How does an antibody grip a surface where greasy side chains lie among charged ones, and helices run beside a strand? It must cover the nonpolar patches while finding partners for the polar groups it buries. That is the problem posed by this Fis family transcriptional regulator from Colwelliaceae. Every structure and every effect on binding here is computed from a predicted interface, not measured.

The target: MRKSDKKIENHIIKVLTQVCQSALEDIDGFEWLTHTVNFEKFPESLKIVCIFDSNIKLANYIKSANNQDLAALITDSLADIGIQLKEPKNQIELDSEENCMLYHAGNWRKRLS

The starting antibody Fv: VH: QVQLVQSGAEVKKPGSSVKVSCKASGGVFDRFVISWVRQAPGQGLEWMGWILPIDGKPNYAQKFQGRVIITADESSNTAYMELNSLKSEDTAVYYCAKLGPMYVSSWYFYFSAKDAIWGQGTMVTVSS VL: DIVLTQTPLSLPVSLGDQASISCRSSQSLDDSDEVSFLHWYLQKPGQSPKLLIYKISKRLSGVPDRFSGSGSGTDFTLKISRVEAEDLGVYFCSQHLINSYVTFGAGTKLELK

Numbering runs sequentially along each chain. Antibody residues are marked heavy or light. Each mutant is made from, and compared with, the reference, the best design so far.

Problem: Heavy Tyr103, in CDR-H3, rests against target Glu9. Is valine in its place a help, a hindrance, or neither?

Solution: Neither, the prediction says. The pose shifts, valine only grazes target Ile13 and Thr17, and heavy Ser106 loses its backbone hydrogen bond to target Thr36. Tyrosine seems to contribute little in this arrangement.

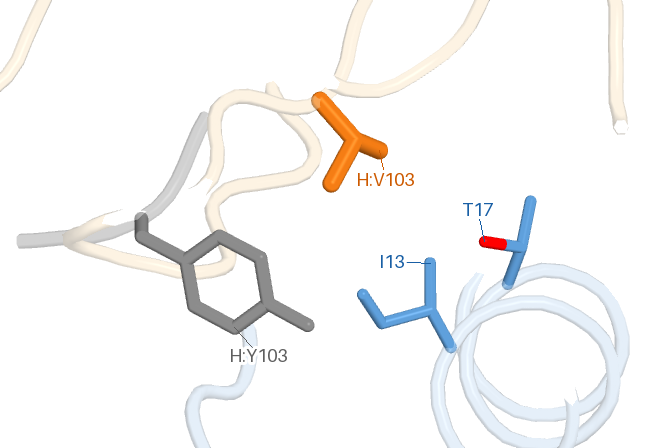
Valine (orange) in place of heavy Tyr103 (gray, overlaid on the new pose), with target Ile13 and Thr17 (blue). Dashes in these pictures mark polar contacts in a single prediction; only those that persist from model to model count as bonds in the text.

Problem: Heavy Tyr110, also in CDR-H3, touches target Ile13, Leu16, Thr17, Cys20, Leu33, Thr34 and His35. It pairs backbones with Leu33 and hydrogen-bonds to His35. What happens to binding with valine here?

Solution: Predicted binding deteriorates, and no reliable pose emerges. Valine is probably too short to bridge helix and strand.

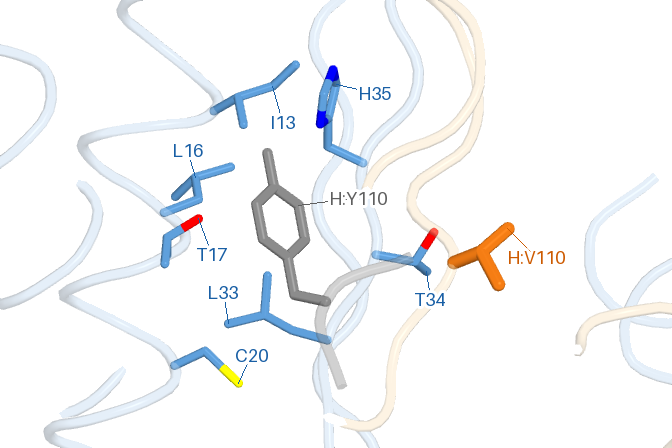
Valine at heavy 110, overlaid on the earlier pose, with target Ile13, Cys20, Leu33 and His35.

Problem: Heavy Arg31, in CDR-H1, brushes target Trp32 and Glu97. Is complex formation favoured or disfavoured by tryptophan in its place?

Solution: Neither; predicted formation is about the same. The indole lies against target Asn107, Trp108 and Arg109, while light Asp33 loses its salt bridge to target Lys7. Gains and losses may cancel.

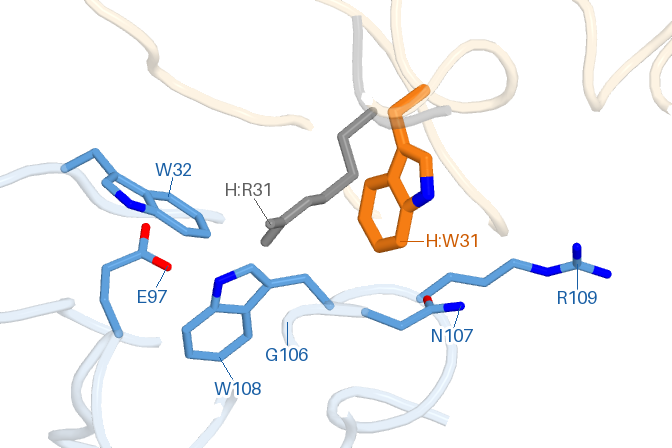
Tryptophan at heavy 31, with target Trp32, Asn107, Trp108 and Arg109.

Problem: Heavy Tyr108, in CDR-H3, contacts target Ile13 and His35 and makes backbone hydrogen bonds with Thr34 and His35. What is your verdict on aspartate here?

Solution: A large predicted hindrance, with no trustworthy pose. A short, charged side chain is presumably a poor cover for isoleucine.

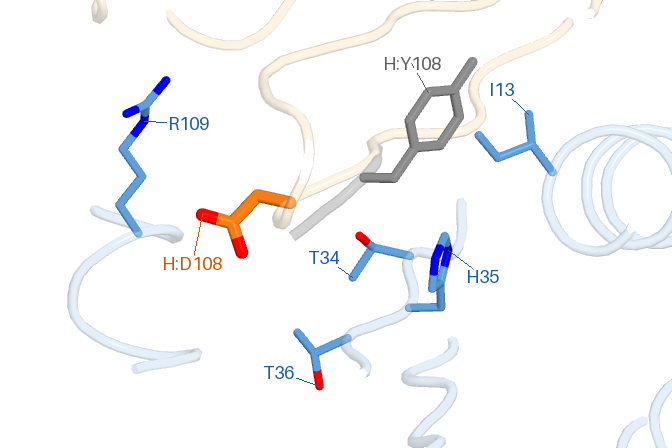
Aspartate at heavy 108, with target Ile13, Thr34 and His35.

Problem: Take glutamate in place of heavy Tyr103, which touches target Glu9, and arginine in place of light Ser32, which touches target His11 from CDR-L1. How does binding respond?

Solution: It probably deteriorates, and the pose is uncertain. Each new charge could meet a like one, target Glu9 or Lys14, but we cannot assign the blame.

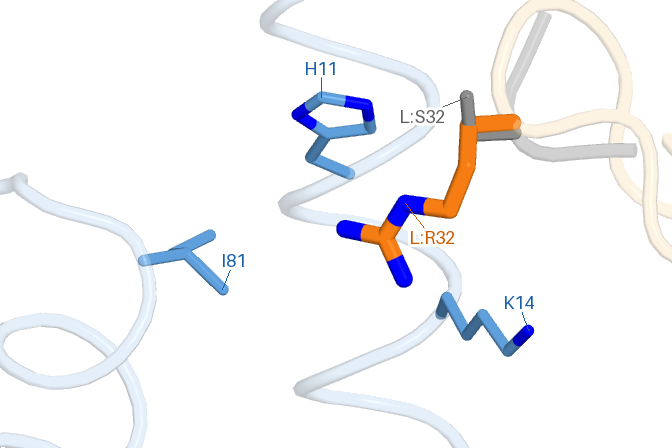
Arginine at light 32, with target His11, Lys14 and Ile81.

Problem: Light Asp33, in CDR-L1, has a salt bridge to target Lys7 and a backbone hydrogen bond to Asn10. Does glycine in its place favour or disfavour the complex?

Solution: Neither, as modelled. Glycine hardly reaches target Asn10 and Lys14, but heavy Lys114 gains a salt bridge to target Glu31, which may compensate.

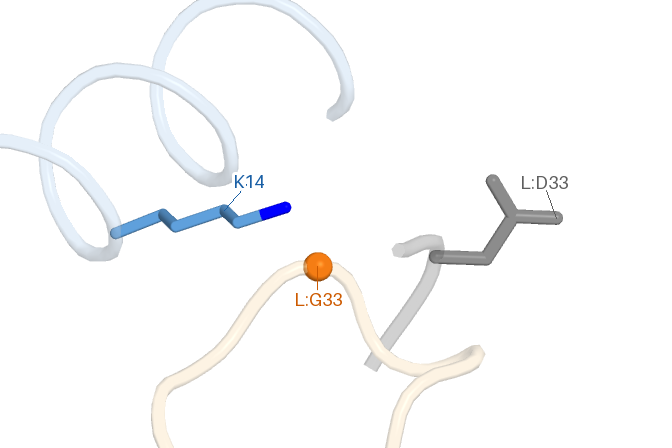
Glycine at light 33, the old binder overlaid on the new pose, with target Lys14.

Problem: Heavy Val104, in CDR-H3, has no lasting contact with the target. Does serine in its place help, hinder, or do neither?

Solution: It helps greatly in the prediction, and this mutant becomes the reference. Serine makes no steady contact either, but its surroundings rearrange. Heavy Glu74, in the framework, forms a salt bridge with target Arg109, and heavy Tyr103 reaches target Ile13. Heavy Trp107 leaves target Thr34 and His35 and meets Arg109. Perhaps removing a branched side chain lets the loop settle differently.

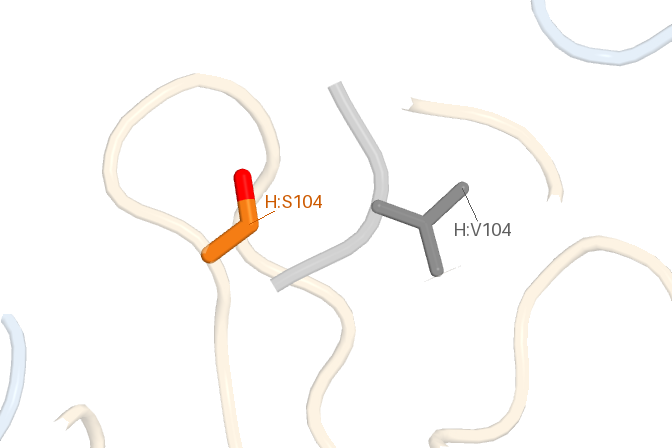
Serine at heavy 104, the old binder overlaid on the new pose, with no target residue close enough to draw.

Problem: Heavy Phe111, in CDR-H3, now makes a backbone hydrogen bond to target Gln21. What happens with tyrosine in its place?

Solution: Binding probably improves, so the reference takes on this tyrosine. The hydrogen bond persists, and heavy Arg31 loses touch with target Trp108. These contacts do not explain the gain.

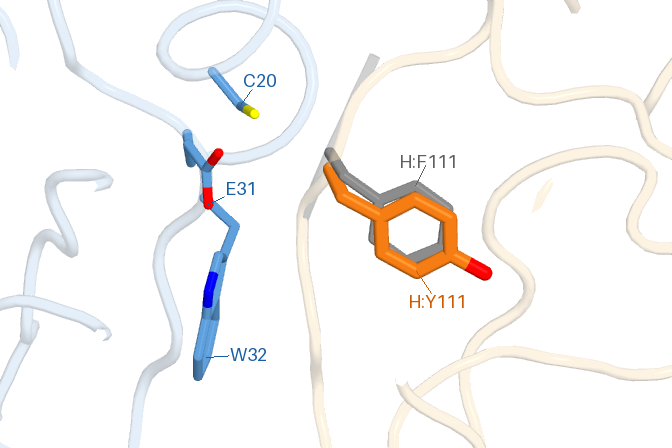
Tyrosine at heavy 111, with target Cys20, Glu31 and Trp32.

Problem: Heavy Tyr103 now touches target Ile13 and hydrogen-bonds to Thr17, while light Ser32 has a backbone hydrogen bond to target Lys14. Is the complex favoured by phenylalanine and threonine in their respective places?

Solution: Favoured, by prediction, and both replacements enter the reference. Phenylalanine stays on Ile13, and threonine only skims Lys14. Both old hydrogen bonds go, as does heavy Tyr111's, but light Lys55 and Asn99 form new ones to target Gln21 and Asn10. This mutant alone cannot divide the credit.

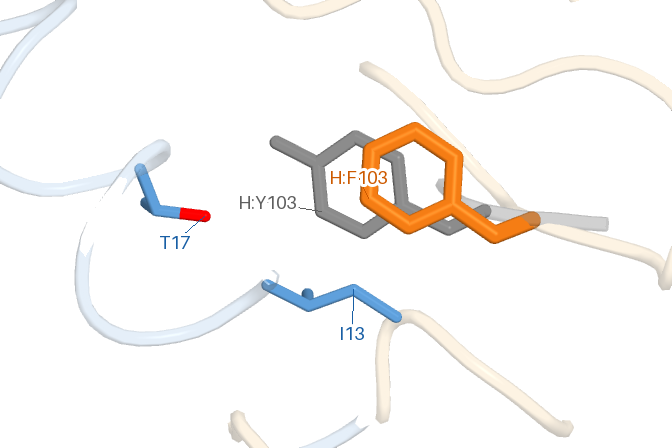
Phenylalanine at heavy 103, with target Ile13 and Thr17.

Problem: Heavy Tyr110 still spans target Ile13, Leu16, Thr17 and Cys20 on the helix, and Leu33 and His35 on the strand. Is glutamine in its place a help or a hindrance?

Solution: A severe hindrance, as computed, with no dependable pose. An amide can hydrogen-bond, but probably cannot stand in for the ring's broad nonpolar face.

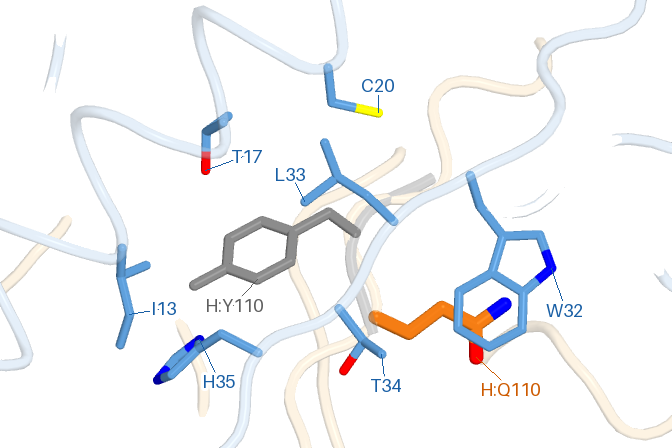
Glutamine at heavy 110, with target Ile13, Cys20, Leu33 and His35.

Problem: Heavy Phe103 sits against target Ile13. What does tryptophan in its place do to binding?

Solution: Predicted binding deteriorates sharply. The indole still meets Ile13, but light Asn99 loses its hydrogen bond to target Asn10. The extra bulk may nudge neighbouring loops, though so small a contact change hardly explains the drop.

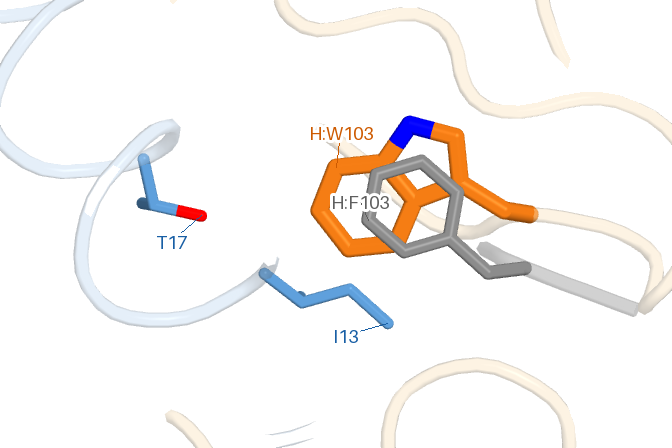
Tryptophan at heavy 103, with target Ile13 and Thr17.

Problem: Consider lysine in place of heavy Tyr110, whose neighbours include target Leu16, Cys20 and Leu33. Is complex formation favoured or disfavoured?

Solution: Strongly disfavoured in the model, which settles on no pose. Lysine has the length, but would likely bury a charge among nonpolar groups.

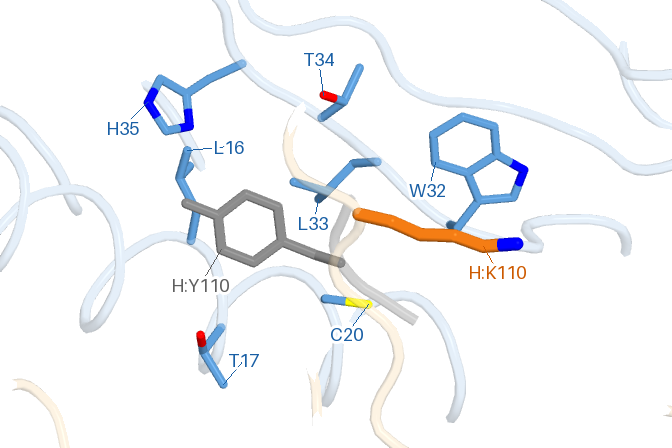
Lysine at heavy 110, with target Leu16, Cys20, Leu33 and His35.

Problem: Heavy Ile54, in CDR-H2, lies against target Trp108 and Arg109, with a backbone hydrogen bond to the latter. Light Asp33 has one to target Asn10. What is your verdict on glycine in place of the isoleucine together with asparagine in place of the aspartate?

Solution: A major predicted hindrance. Glycine scarcely touches Arg109. Asparagine keeps its bond, but light Lys55 and Asn99 lose theirs. Lost isoleucine packing is a plausible cause, though neither replacement is tested alone.

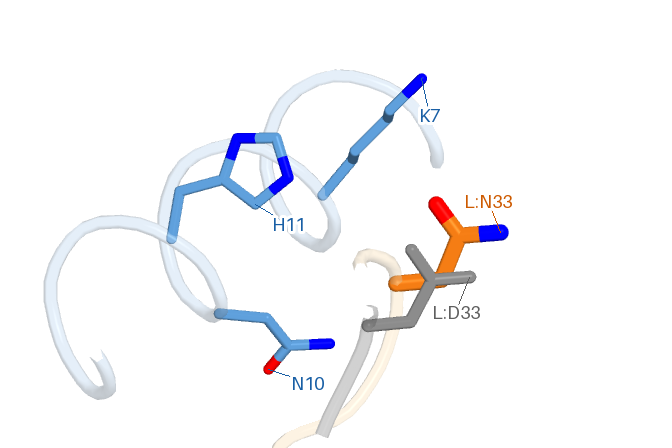
Asparagine at light 33, with target Lys7, Asn10 and His11.

Problem: Heavy Tyr108 now hydrogen-bonds to target Glu9, touches Glu9, Ile13 and His35, and has a backbone hydrogen bond to Thr34. What happens with leucine in its place?

Solution: Binding probably deteriorates a great deal. Leucine keeps those neighbours and the backbone bond, but cannot hydrogen-bond to Glu9. Since aspartate also fares badly, the position seems to want a ring with a hydrogen-bond donor.

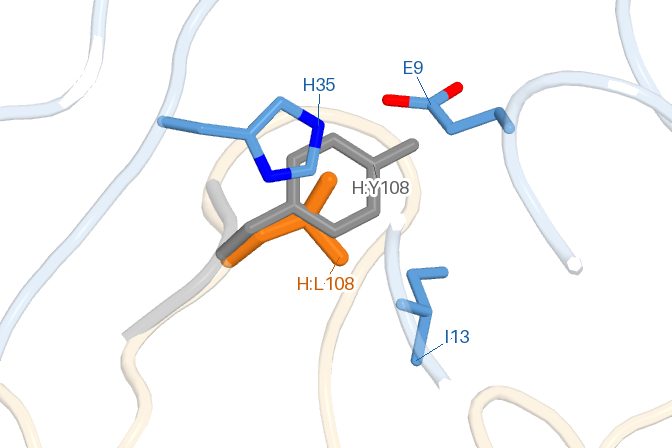
Leucine at heavy 108, with target Glu9, Ile13 and His35.

Problem: Heavy Tyr110 combines nonpolar packing with hydrogen bonds to target Leu33 and His35. Does leucine in its place favour or disfavour the complex?

Solution: The complex is predicted to be heavily disfavoured. The pose shifts, leaving leucine on target Cys20, Gln21 and Leu24, without either hydrogen bond. Heavy Phe103 also comes off target Ile13. Greasiness alone appears insufficient.

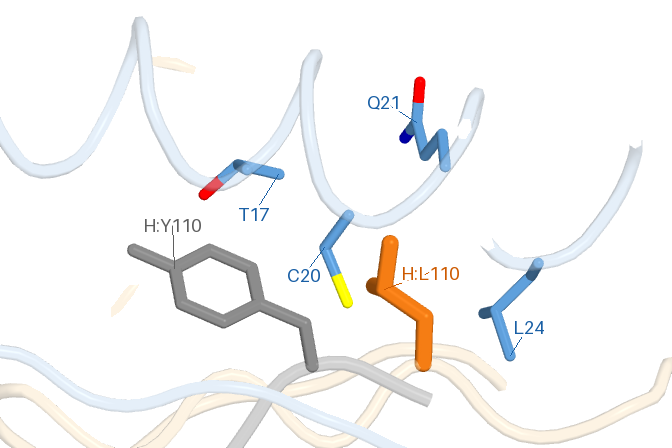
Leucine at heavy 110, the old binder overlaid on the new pose, with target Cys20, Gln21 and Leu24.

Problem: Heavy Phe103 contacts target Ile13. Is restoring tyrosine, while keeping light Thr32, a help, a hindrance, or neither?

Solution: A predicted hindrance. Tyrosine touches Ile13 without regaining its bond to Thr17, and light Lys55 loses its hydrogen bond to target Gln21. This isolates a benefit of phenylalanine, perhaps because it has no hydroxyl needing a partner.

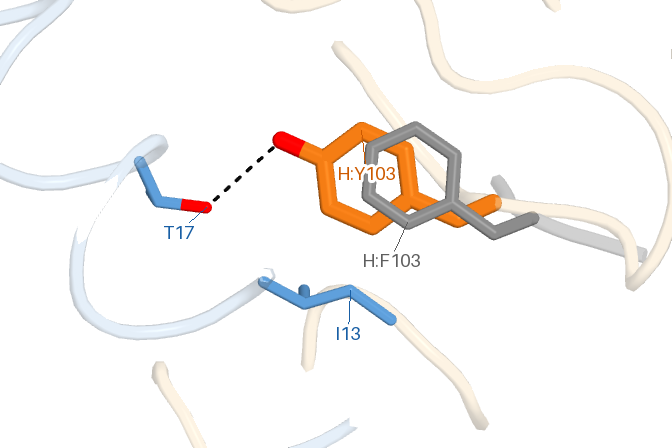
Tyrosine at heavy 103, with target Ile13 and Thr17.

Problem: Heavy Tyr110 reaches from the target's Ile13 helix across to His35. What happens to binding with threonine in its place?

Solution: Predicted binding deteriorates greatly. In a shifted pose threonine contacts only target Leu24, and heavy Tyr108 loses target Glu9. A hydroxyl apparently does little good without the ring's reach.

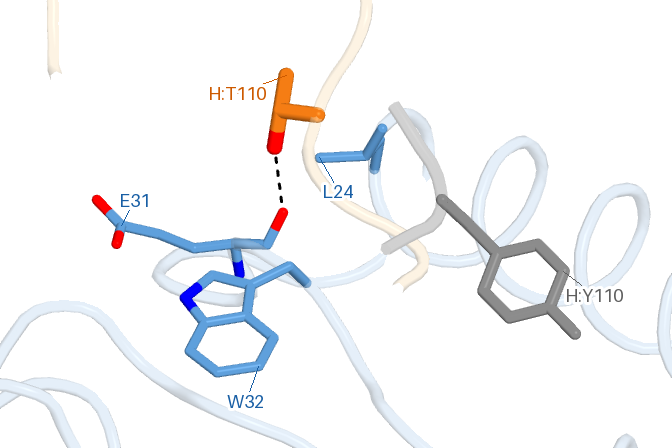
Threonine at heavy 110, the old binder overlaid on the new pose, with target Leu24, Glu31 and Trp32.

The best design therefore carries heavy Phe103, Ser104 and Tyr111, with light Thr32. Its modelled interface is confident, and it is predicted to bind far better than the start.

Its sequence: VH: QVQLVQSGAEVKKPGSSVKVSCKASGGVFDRFVISWVRQAPGQGLEWMGWILPIDGKPNYAQKFQGRVIITADESSNTAYMELNSLKSEDTAVYYCAKLGPMFSSSWYFYYSAKDAIWGQGTMVTVSS VL: DIVLTQTPLSLPVSLGDQASISCRSSQSLDDTDEVSFLHWYLQKPGQSPKLLIYKISKRLSGVPDRFSGSGSGTDFTLKISRVEAEDLGVYFCSQHLINSYVTFGAGTKLELK

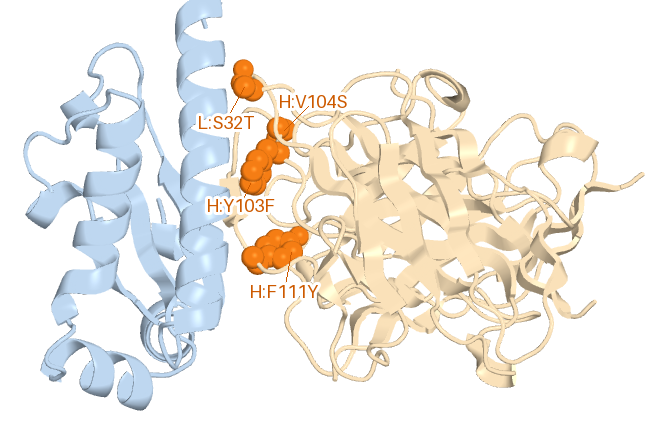
The final complex, target pale blue and binder pale orange, with side chains that differ from the start as orange spheres.

What, then, does this target want? The predictions favour an aromatic CDR-H3 laid across helix and strand. Heavy 110 needs tyrosine, covering the surface around target Leu16 and Leu33 and bonding to His35. Heavy 108 needs tyrosine too, reaching target Glu9. Heavy 103 does best with phenylalanine against target Ile13. Serine at heavy 104 and tyrosine at heavy 111 are preferred for reasons that appear indirect.

Around this core, heavy Ile54, Glu74 and Trp107 engage target Arg109, while light Lys55 and Asn99 supply hydrogen bonds to target Gln21 and Asn10. Heavy 31 and light 33 look more tolerant, at least in the starting design. The predictions argue against small, aliphatic or charged substitutes for the tyrosines at heavy 108 and 110, against extra bulk at heavy 103, and, more tentatively, against stripping away the side chain of heavy Ile54.